# A minibinder against ribosomal protein uL29

Target, bacterial large ribosomal subunit protein uL29: MKIKEVRDLGVDELKQKNSELVEELFRLRLRHASEKVESTAILSSLRKDIARIKTVLKEKEAAN

Starting design, an 81-residue helical minibinder: SRKEEKEAAIKALKDIREKVKNGKIEESLEMLKKFLGKTMIVPEDRREKLAKELKDNLNQKELAEVLENLIEDMKIIIPDQ

This is the structural model for those sequences.
């Protein structure tokens, strides 16, 4: 997701999306380790999306 | 504080990793389920399934590697302020 797309989401939507992506990352770590089914691009993309979501949540929560 | 929460989460994962290294796999998985609940990373209804998948599919070395990767991921999941 692009940062502009992340900023268009509300706080509740961002929290839900973050939870989904973190769980997905966790499950892909499992599959990467056990089945050798790997795309490092997918893992990197998930980490970047999670970072973007956390950044925007911090900005929205810091706003009065 | 977010820094304290991050440090506590990383420490918890490191403690779990040490249990894995010592061969205490069942204990490590119970600690992981507790960690996932406390951090709200995985909903309650999926925690048991995830723990079973880890137990059934990963040996000790592979589980330790997953925990190492999760420790690095946690730096992103709970950012410093």
């Amino acid at each position: 997701m692009k940062i502009k797309e992340v900023r268009d989401l509300g706080v509740d939507e961002l929290k839900q999306k973050n939870s989904e992506l973190v769980e997905e990352l966790f499950r892909l770590r499992l599959r990467h380790a056990s089945e050798k089914v790997e795309s490092t691009a997918i893992l990197s993309s998930l980490r970047k999306d999670i970072a973007r979501i956390k950044t925007v949540l911090k900005e929205k929560e810091a706003a009065n | 504080s977010r820094k304290e929460e991050k440090e506590a989460a990383i420490k918890a994962l490191k403690d779990i990793r040490e249990k894995v290294k010592n061969g205490k796999i069942e204990e490590s998985l119970e600690m992981l389920k507790k960690f996932l609940g406390k951090t709200m990373i995985v909903p309650e209804d999926r925690r048991e399934k995830l723990a079973k998948e880890l137990k059934d599919n990963l040996n000790q070395k592979e589980l330790a590697e997953v925990l190492e990767n999760l420790i690095e991921d946690m730096k992103i999941i709970i950012p410093d302020q």

The site lay on the target's helices, from N18 to K36 and from R47 to K58. It mixed hydrophobic side chains, such as V22, F26, L30 and I50, with charged ones, such as E23, R27, R29, R47 and K54.

All structures and binding effects here were computed, not measured. Each candidate was built on the current lead, the best design up to that point, and compared with it. The starting design had no reliably predicted binding pose.

## Helix 4 of the binder

Basically, E62->V + D73->Q pushed predicted binding downward. The pair removed negative charges from helix 4, but neither version docked convincingly, so contacts offered no explanation.

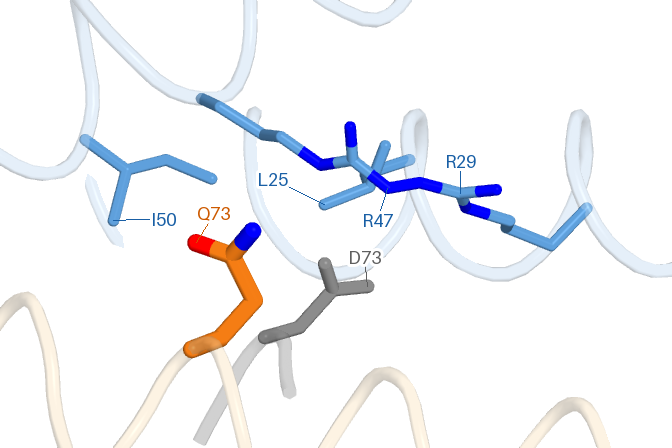
D73->Q near target L25, R29, R47 and I50, with the old side chain gray, the new one orange and target residues blue. The close-ups each come from a single predicted structure, whose polar contacts are dashed; some don't hold up in repeat predictions, and the text doesn't count them.

In the D73->P variant, predicted recognition of the target was poorer than in the current lead. The pose remained uncertain. Proline lacks a backbone amide hydrogen and may have disrupted the helix.

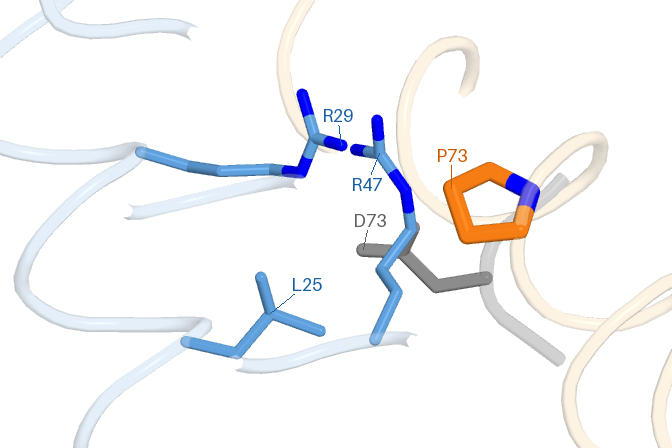
D73->P with target L25, R29 and R47.

The computed outcome of E62->Q was a much more stable complex, and this candidate became the lead. A well-defined pose appeared, with Q62 packed against target A33 and hydrogen-bonded to its backbone. Glutamine is about the size of glutamate but is neutral and can donate a hydrogen bond, which plausibly suited that exposed backbone.

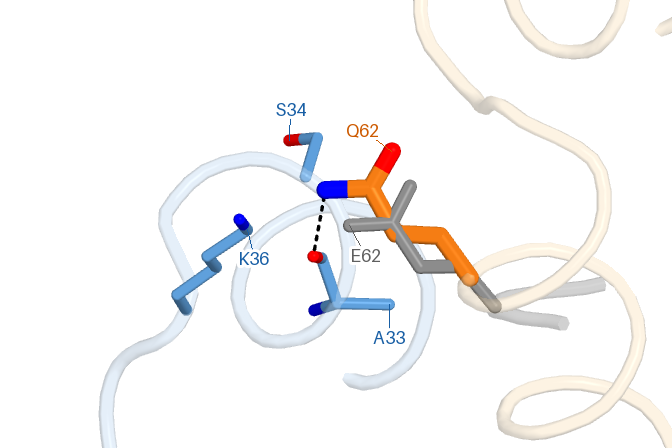
E62->Q with target A33, S34 and K36.

In this binder, Q62->M + D73->W sharply reduced predicted binding, and the pose became unreliable. Methionine could not reproduce the side-chain hydrogen bond to target A33. Tryptophan could not replace the charge of D73, which had formed salt bridges with target R29 and R47 while resting on L25. Either loss might have been responsible.

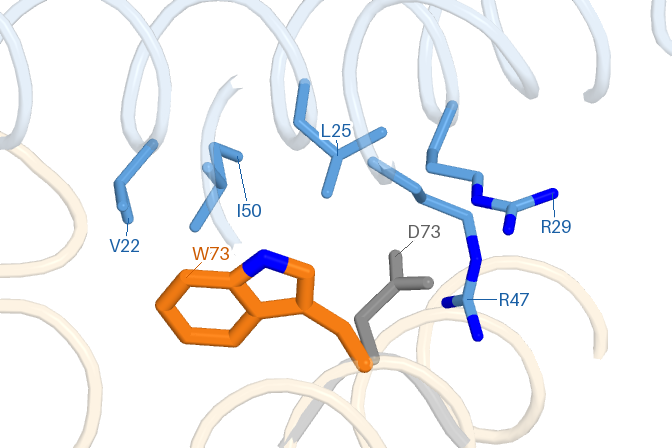
D73->W laid onto the earlier pose, with target V22, L25, R29, R47 and I50.

## The target's F26 face and its borders

Our model estimated that L36->F, in helix 2, diminished binding. Both side chains packed against target F26, but binder V66 lost touch with target F26 and L30, and binder Q62 stopped packing on target A33. The rigid ring may have nudged helix 4 away.

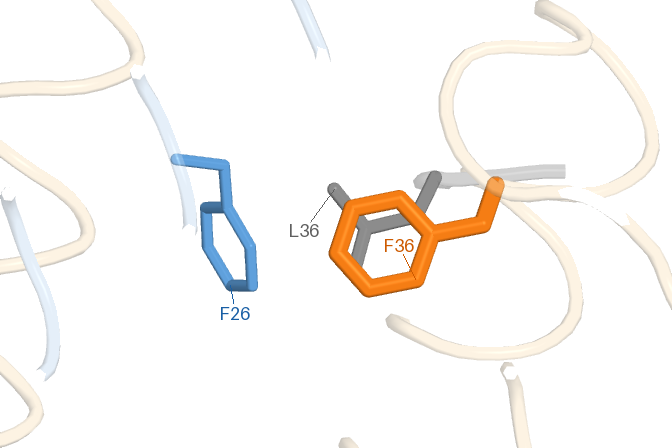
L36->F with target F26.

Given I77->D, the variant was expected to fall far short of the current lead. I77, in helix 4, had packed against target V22 and hydrogen-bonded through its backbone to target K54. With aspartate, no dependable pose remained, probably because a charge was costly in this hydrophobic spot.

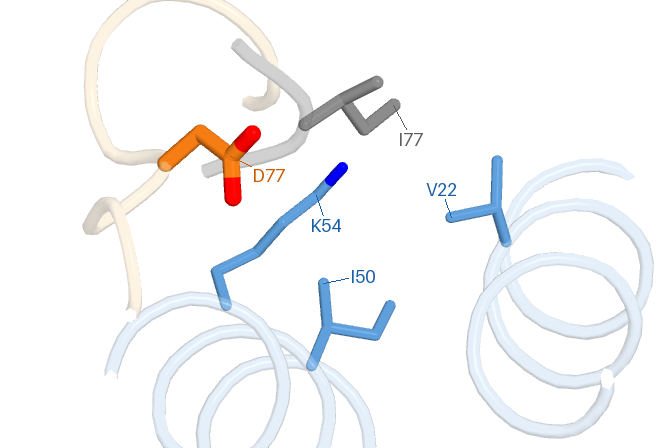
I77->D laid onto the earlier pose, with target V22, I50 and K54.

Basically, I41->W moved predicted binding upward, and it was carried forward. In the loop after helix 2, isoleucine had touched target V22 and F26, whereas tryptophan lay against target K15, N18 and L57. The whole pose shifted. Binder E5 gained salt bridges to target K54 and K58, and binder R2 moved away from the like charge of K54. Binder L32 reached target F26, although binder L50 left it. The benefit may have come from this repositioning as much as from the ring itself.

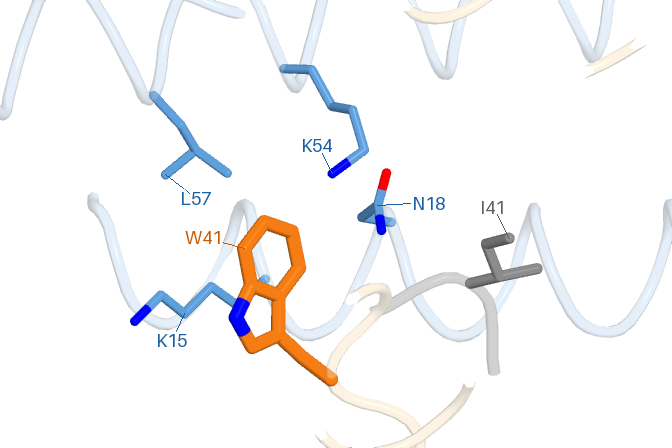
I41->W with the old binder laid onto the new pose, beside target K15, N18, K54 and L57.

In the L32->I + D73->E variant, modelled recognition was poorer than in the current lead. In helix 2, I32 only grazed target F26, where leucine had packed. E73 kept the salt bridges to target R29 and R47, but binder L70 lost target R29, and binder I77 and I78 lost packing on target K54. The longer acid may have displaced helix 4, though it was not tested alone.

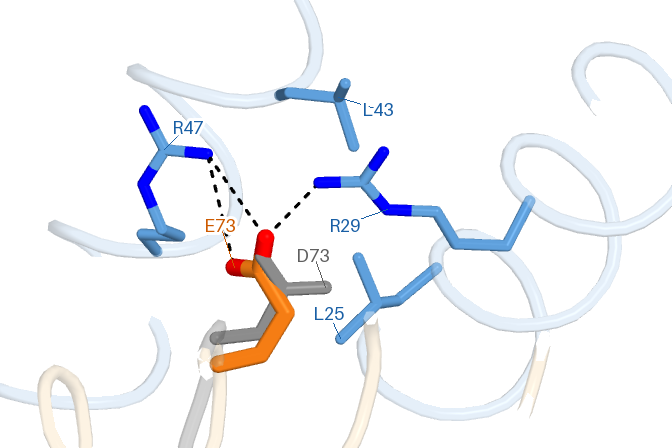
D73->E with target L25, R29, L43 and R47.

The predicted outcome of E65->F + V66->W was a strongly destabilized complex. In helix 4, F65 packed on target H32 and A33 but gave up glutamate's salt bridge to target K36. W66 kept valine's contact with target R29 and added packing and a backbone hydrogen bond at target F26. Elsewhere, binder L32 left target F26, and binder W41 moved from target K15 and N18 toward K54. The new contacts apparently did not repay the lost charge pair and the rearrangement.

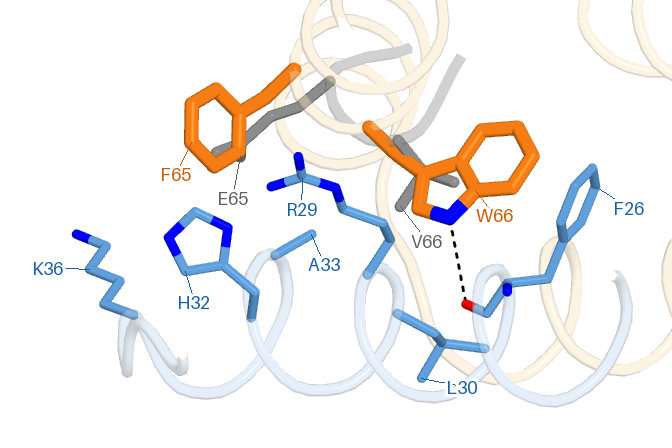
V66->W + E65->F with target F26, R29, L30, H32, A33 and K36.

## Helix 3 and the surrounding positions

In this binder, R46->K + L54->F boosted predicted binding, and the pair joined the lead. Both lay in helix 3. K46 kept arginine's salt bridge to target E23, added a hydrogen bond to target S19 and avoided the close approach to positively charged target R27. F54 covered target F26 and L30, where leucine had reached only L30. Binder V42, L50 and N57 also gained packing, although binder E5 lost its bridge to target K54. Less repulsion and fuller hydrophobic coverage were both plausible causes.

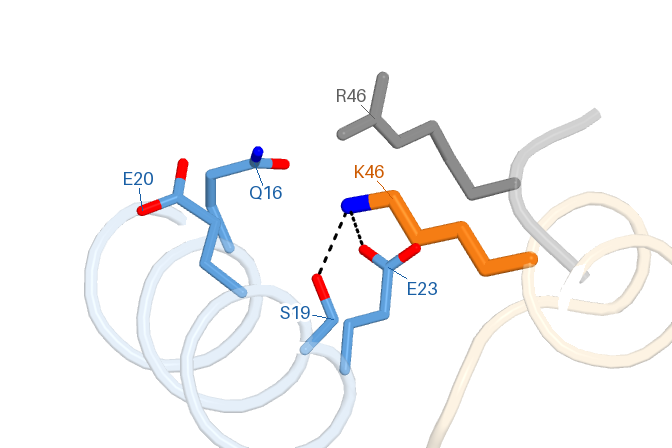
R46->K with target Q16, S19, E20 and E23.

Our model estimated that L36->M + P43->D left binding essentially unchanged, so the lead stayed. Flexible methionine packed on target F26 as leucine had. In the loop, D43 hydrogen-bonded to target S19, which proline had only brushed, while binder N57 lost target L30. Exposed hydrogen bonds compete with water, which may explain the lack of gain.

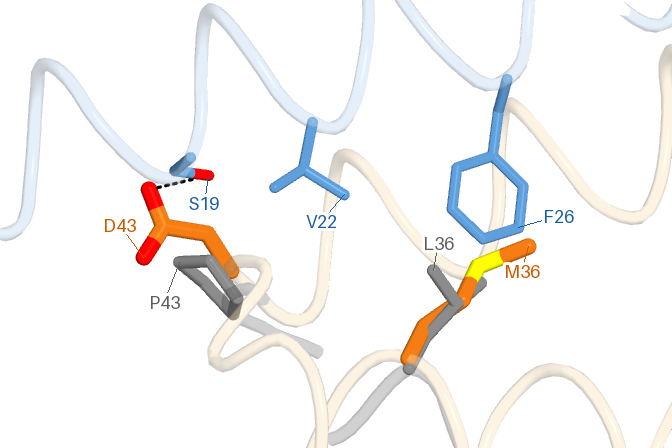
L36->M + P43->D with target S19, V22 and F26.

Given E5->D + L50->K + E53->R + N69->I, the variant was expected to bind far less well than the current lead. No trustworthy pose survived. Binder L50 had packed against target E23, F26 and R27, and binder E53 had paired with R27, so positive charges at both positions probably met repulsion. The candidate also shortened the acid that had reached target K58 and changed a neighbour of target R29, so no single mutation could be blamed.

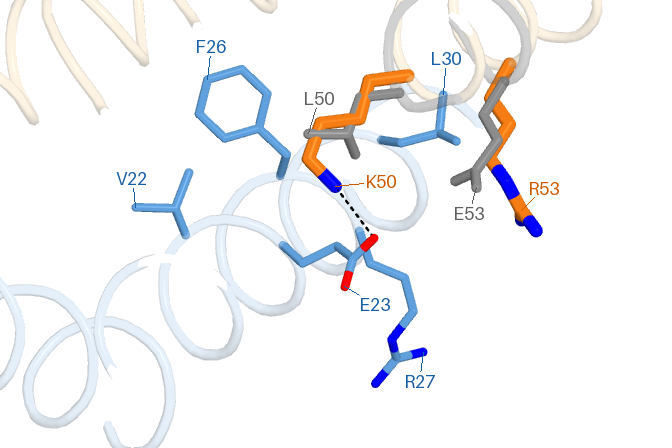
L50->K + E53->R with target V22, E23, F26, R27 and L30.

Basically, V20->L moved predicted binding neither up nor down, and it was not kept. Neither side chain at this helix 1 position made lasting contact with the target.

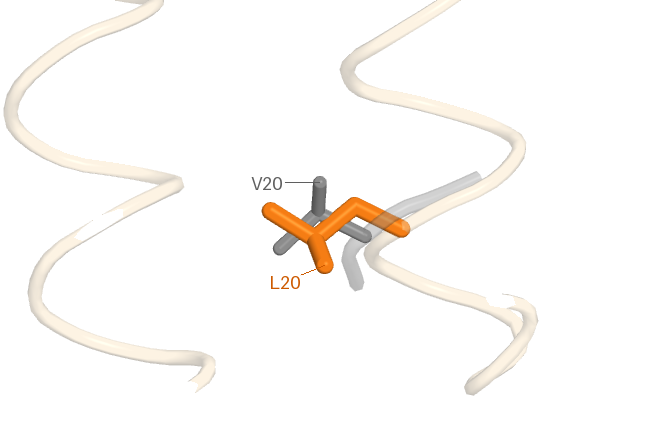
V20->L, with no target residue close enough to draw.

In the L32->A + W41->H + E53->L + N69->V variant, computed recognition was poorer than in the current lead. A32 lost leucine's faint contact with target F26. H41 only skimmed target N18 and K54, where tryptophan had by now packed on K54, L57 and K58. L53 forfeited the salt bridge to target R27, while V69 still touched target R29. Binder L50, N57 and Q62 also lost packing, which apparently outweighed new salt bridges from binder E5 and K49.

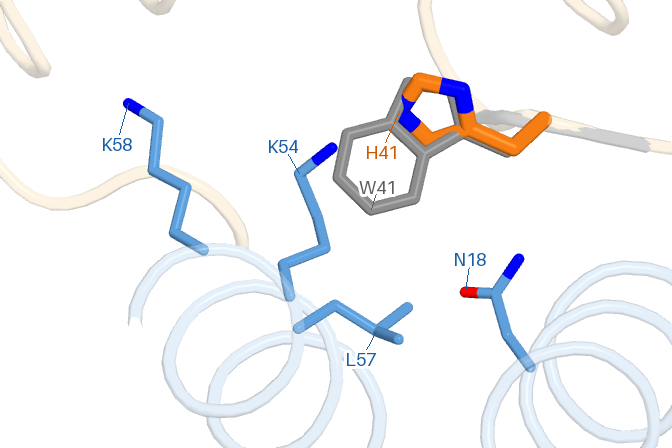
W41->H with target N18, K54, L57 and K58.

The modelled outcome of V42->D + L50->V + L70->F + D73->E was severe destabilization, with no clear pose. Binder V42 had packed on target V22, and binder L50 and L70 on target F26. Adding a charge and resizing both leucines probably spoiled this hydrophobic fit, while the acid facing target R29 and R47 was lengthened too. The individual effects could not be separated.

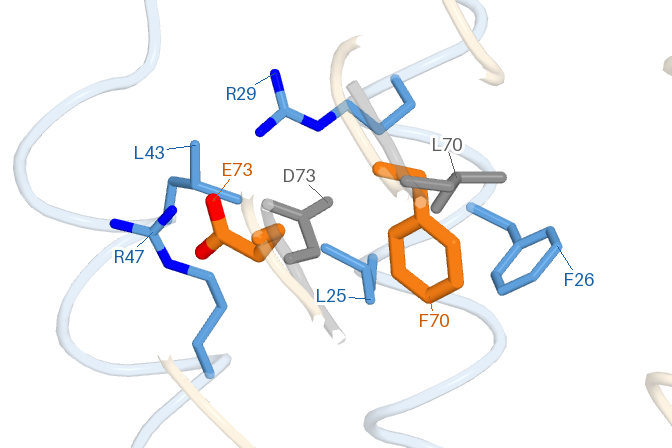
D73->E + L70->F laid onto the earlier pose, with target L25, F26, R29, L43 and R47.

## The target's R29 and R47 region and the interface rim

In this binder, N69->Q did not appreciably alter predicted binding, and the lead was retained. The longer amide in helix 4 still packed on target R29 and added hydrogen bonds to R29 and H32, while binder E65 lost packing on target A33. Extra polar contacts again brought no clear benefit.

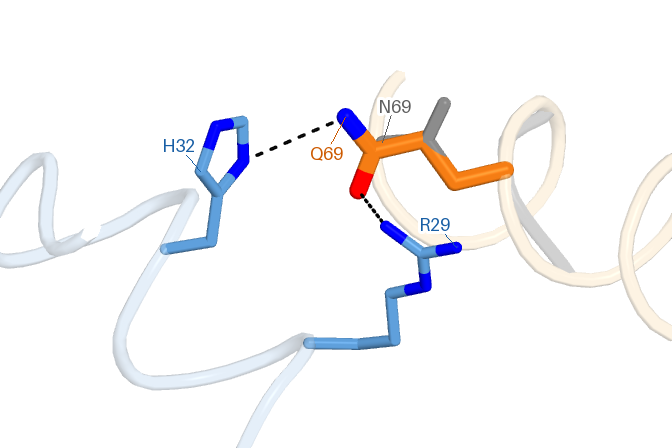
N69->Q with target R29 and H32.

Our model estimated that P43->L + F54->S + L58->Y + I76->L greatly diminished binding, leaving the pose unresolved. Serine removed the ring covering target F26 and L30, a likely contributor. However, binder L58 had also packed on target L30, binder I76 had packed on target R47, and binder P43 had brushed target S19, so the cause remained uncertain.

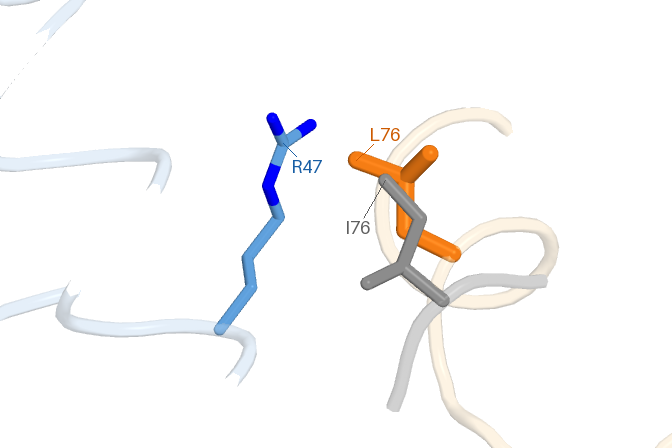
I76->L laid onto the earlier pose, with target R47.

Given D73->S, the variant was expected to fall short of the current lead. Serine still touched target R47 but lost the salt bridges to R29 and R47. Made alone, this mutation gave the clearest evidence that the negative charge mattered.

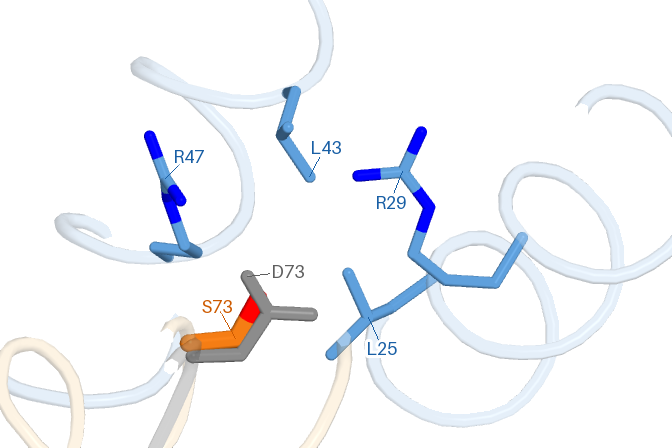
D73->S with target L25, R29, L43 and R47.

Basically, R2->S + W41->G + N57->Y + N69->Y pushed predicted binding upward, making this candidate the lead. S2 hydrogen-bonded to target K58, where arginine had bonded to target T55. G41 gave up tryptophan's packing and only grazed target N18, while binder E5 regained its bridge to target K54. Y57 packed on target L30 as asparagine had, and Y69 extended from target R29 to H32. Broader aromatic surfaces and less positive charge near the target's lysines may have helped, but no mutation was isolated. Evidently, a large side chain at binder position 41 was dispensable in this setting.

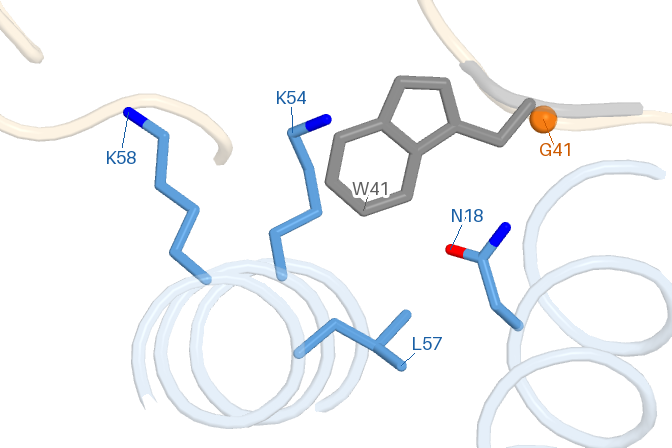
W41->G with target N18, K54, L57 and K58.

## The whole interface

That candidate was the best overall, with a confidently modelled interface and far better predicted binding than the start. Its net mutations were R2->S + I41->G + R46->K + L54->F + N57->Y + E62->Q + N69->Y.

Final design: SSKEEKEAAIKALKDIREKVKNGKIEESLEMLKKFLGKTMGVPEDKREKLAKEFKDYLNQKQLAEVLEYLIEDMKIIIPDQ

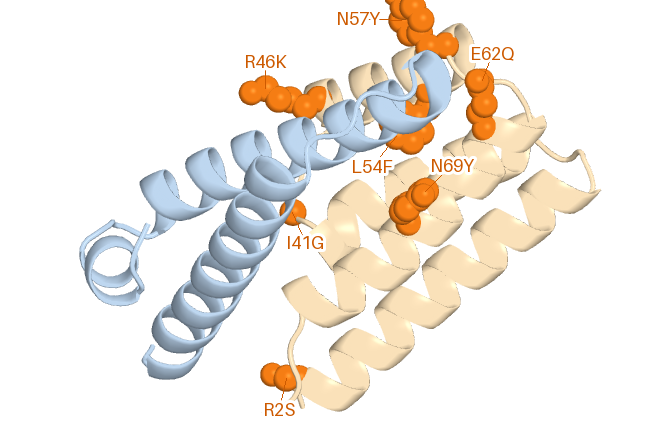
The final complex, with the target pale blue, the binder pale orange and side chains that differ from the start as orange spheres.

The predictions favored a hydrophobic centre. Binder L36, L50, F54 and L70 surrounded target F26, while binder F54, Y57 and L58 covered target L30. Binder M40 and V42 met target V22, and binder I77 lay against target R47, I50 and K54.

Around that centre, they favored complementary charges: binder D73 for target R29 and R47, binder E53 for target R27, binder K46 for target E23, and binder E5 for target K54 and K58. Neutral glutamine at binder position 62, bonded to the backbone of target A33, gave the largest predicted gain from one mutation. Binder position 69 accommodated an amide or tyrosine, and the best arrangement needed no bulk at position 41.

The predictions argued against replacing D73, charging position 77 or putting phenylalanine at position 36 of the binder. Less certainly, because the mutations came in groups, they disfavored positive charges facing target R27, large aromatics at binder positions 65 and 66, and smaller or charged residues in the hydrophobic centre.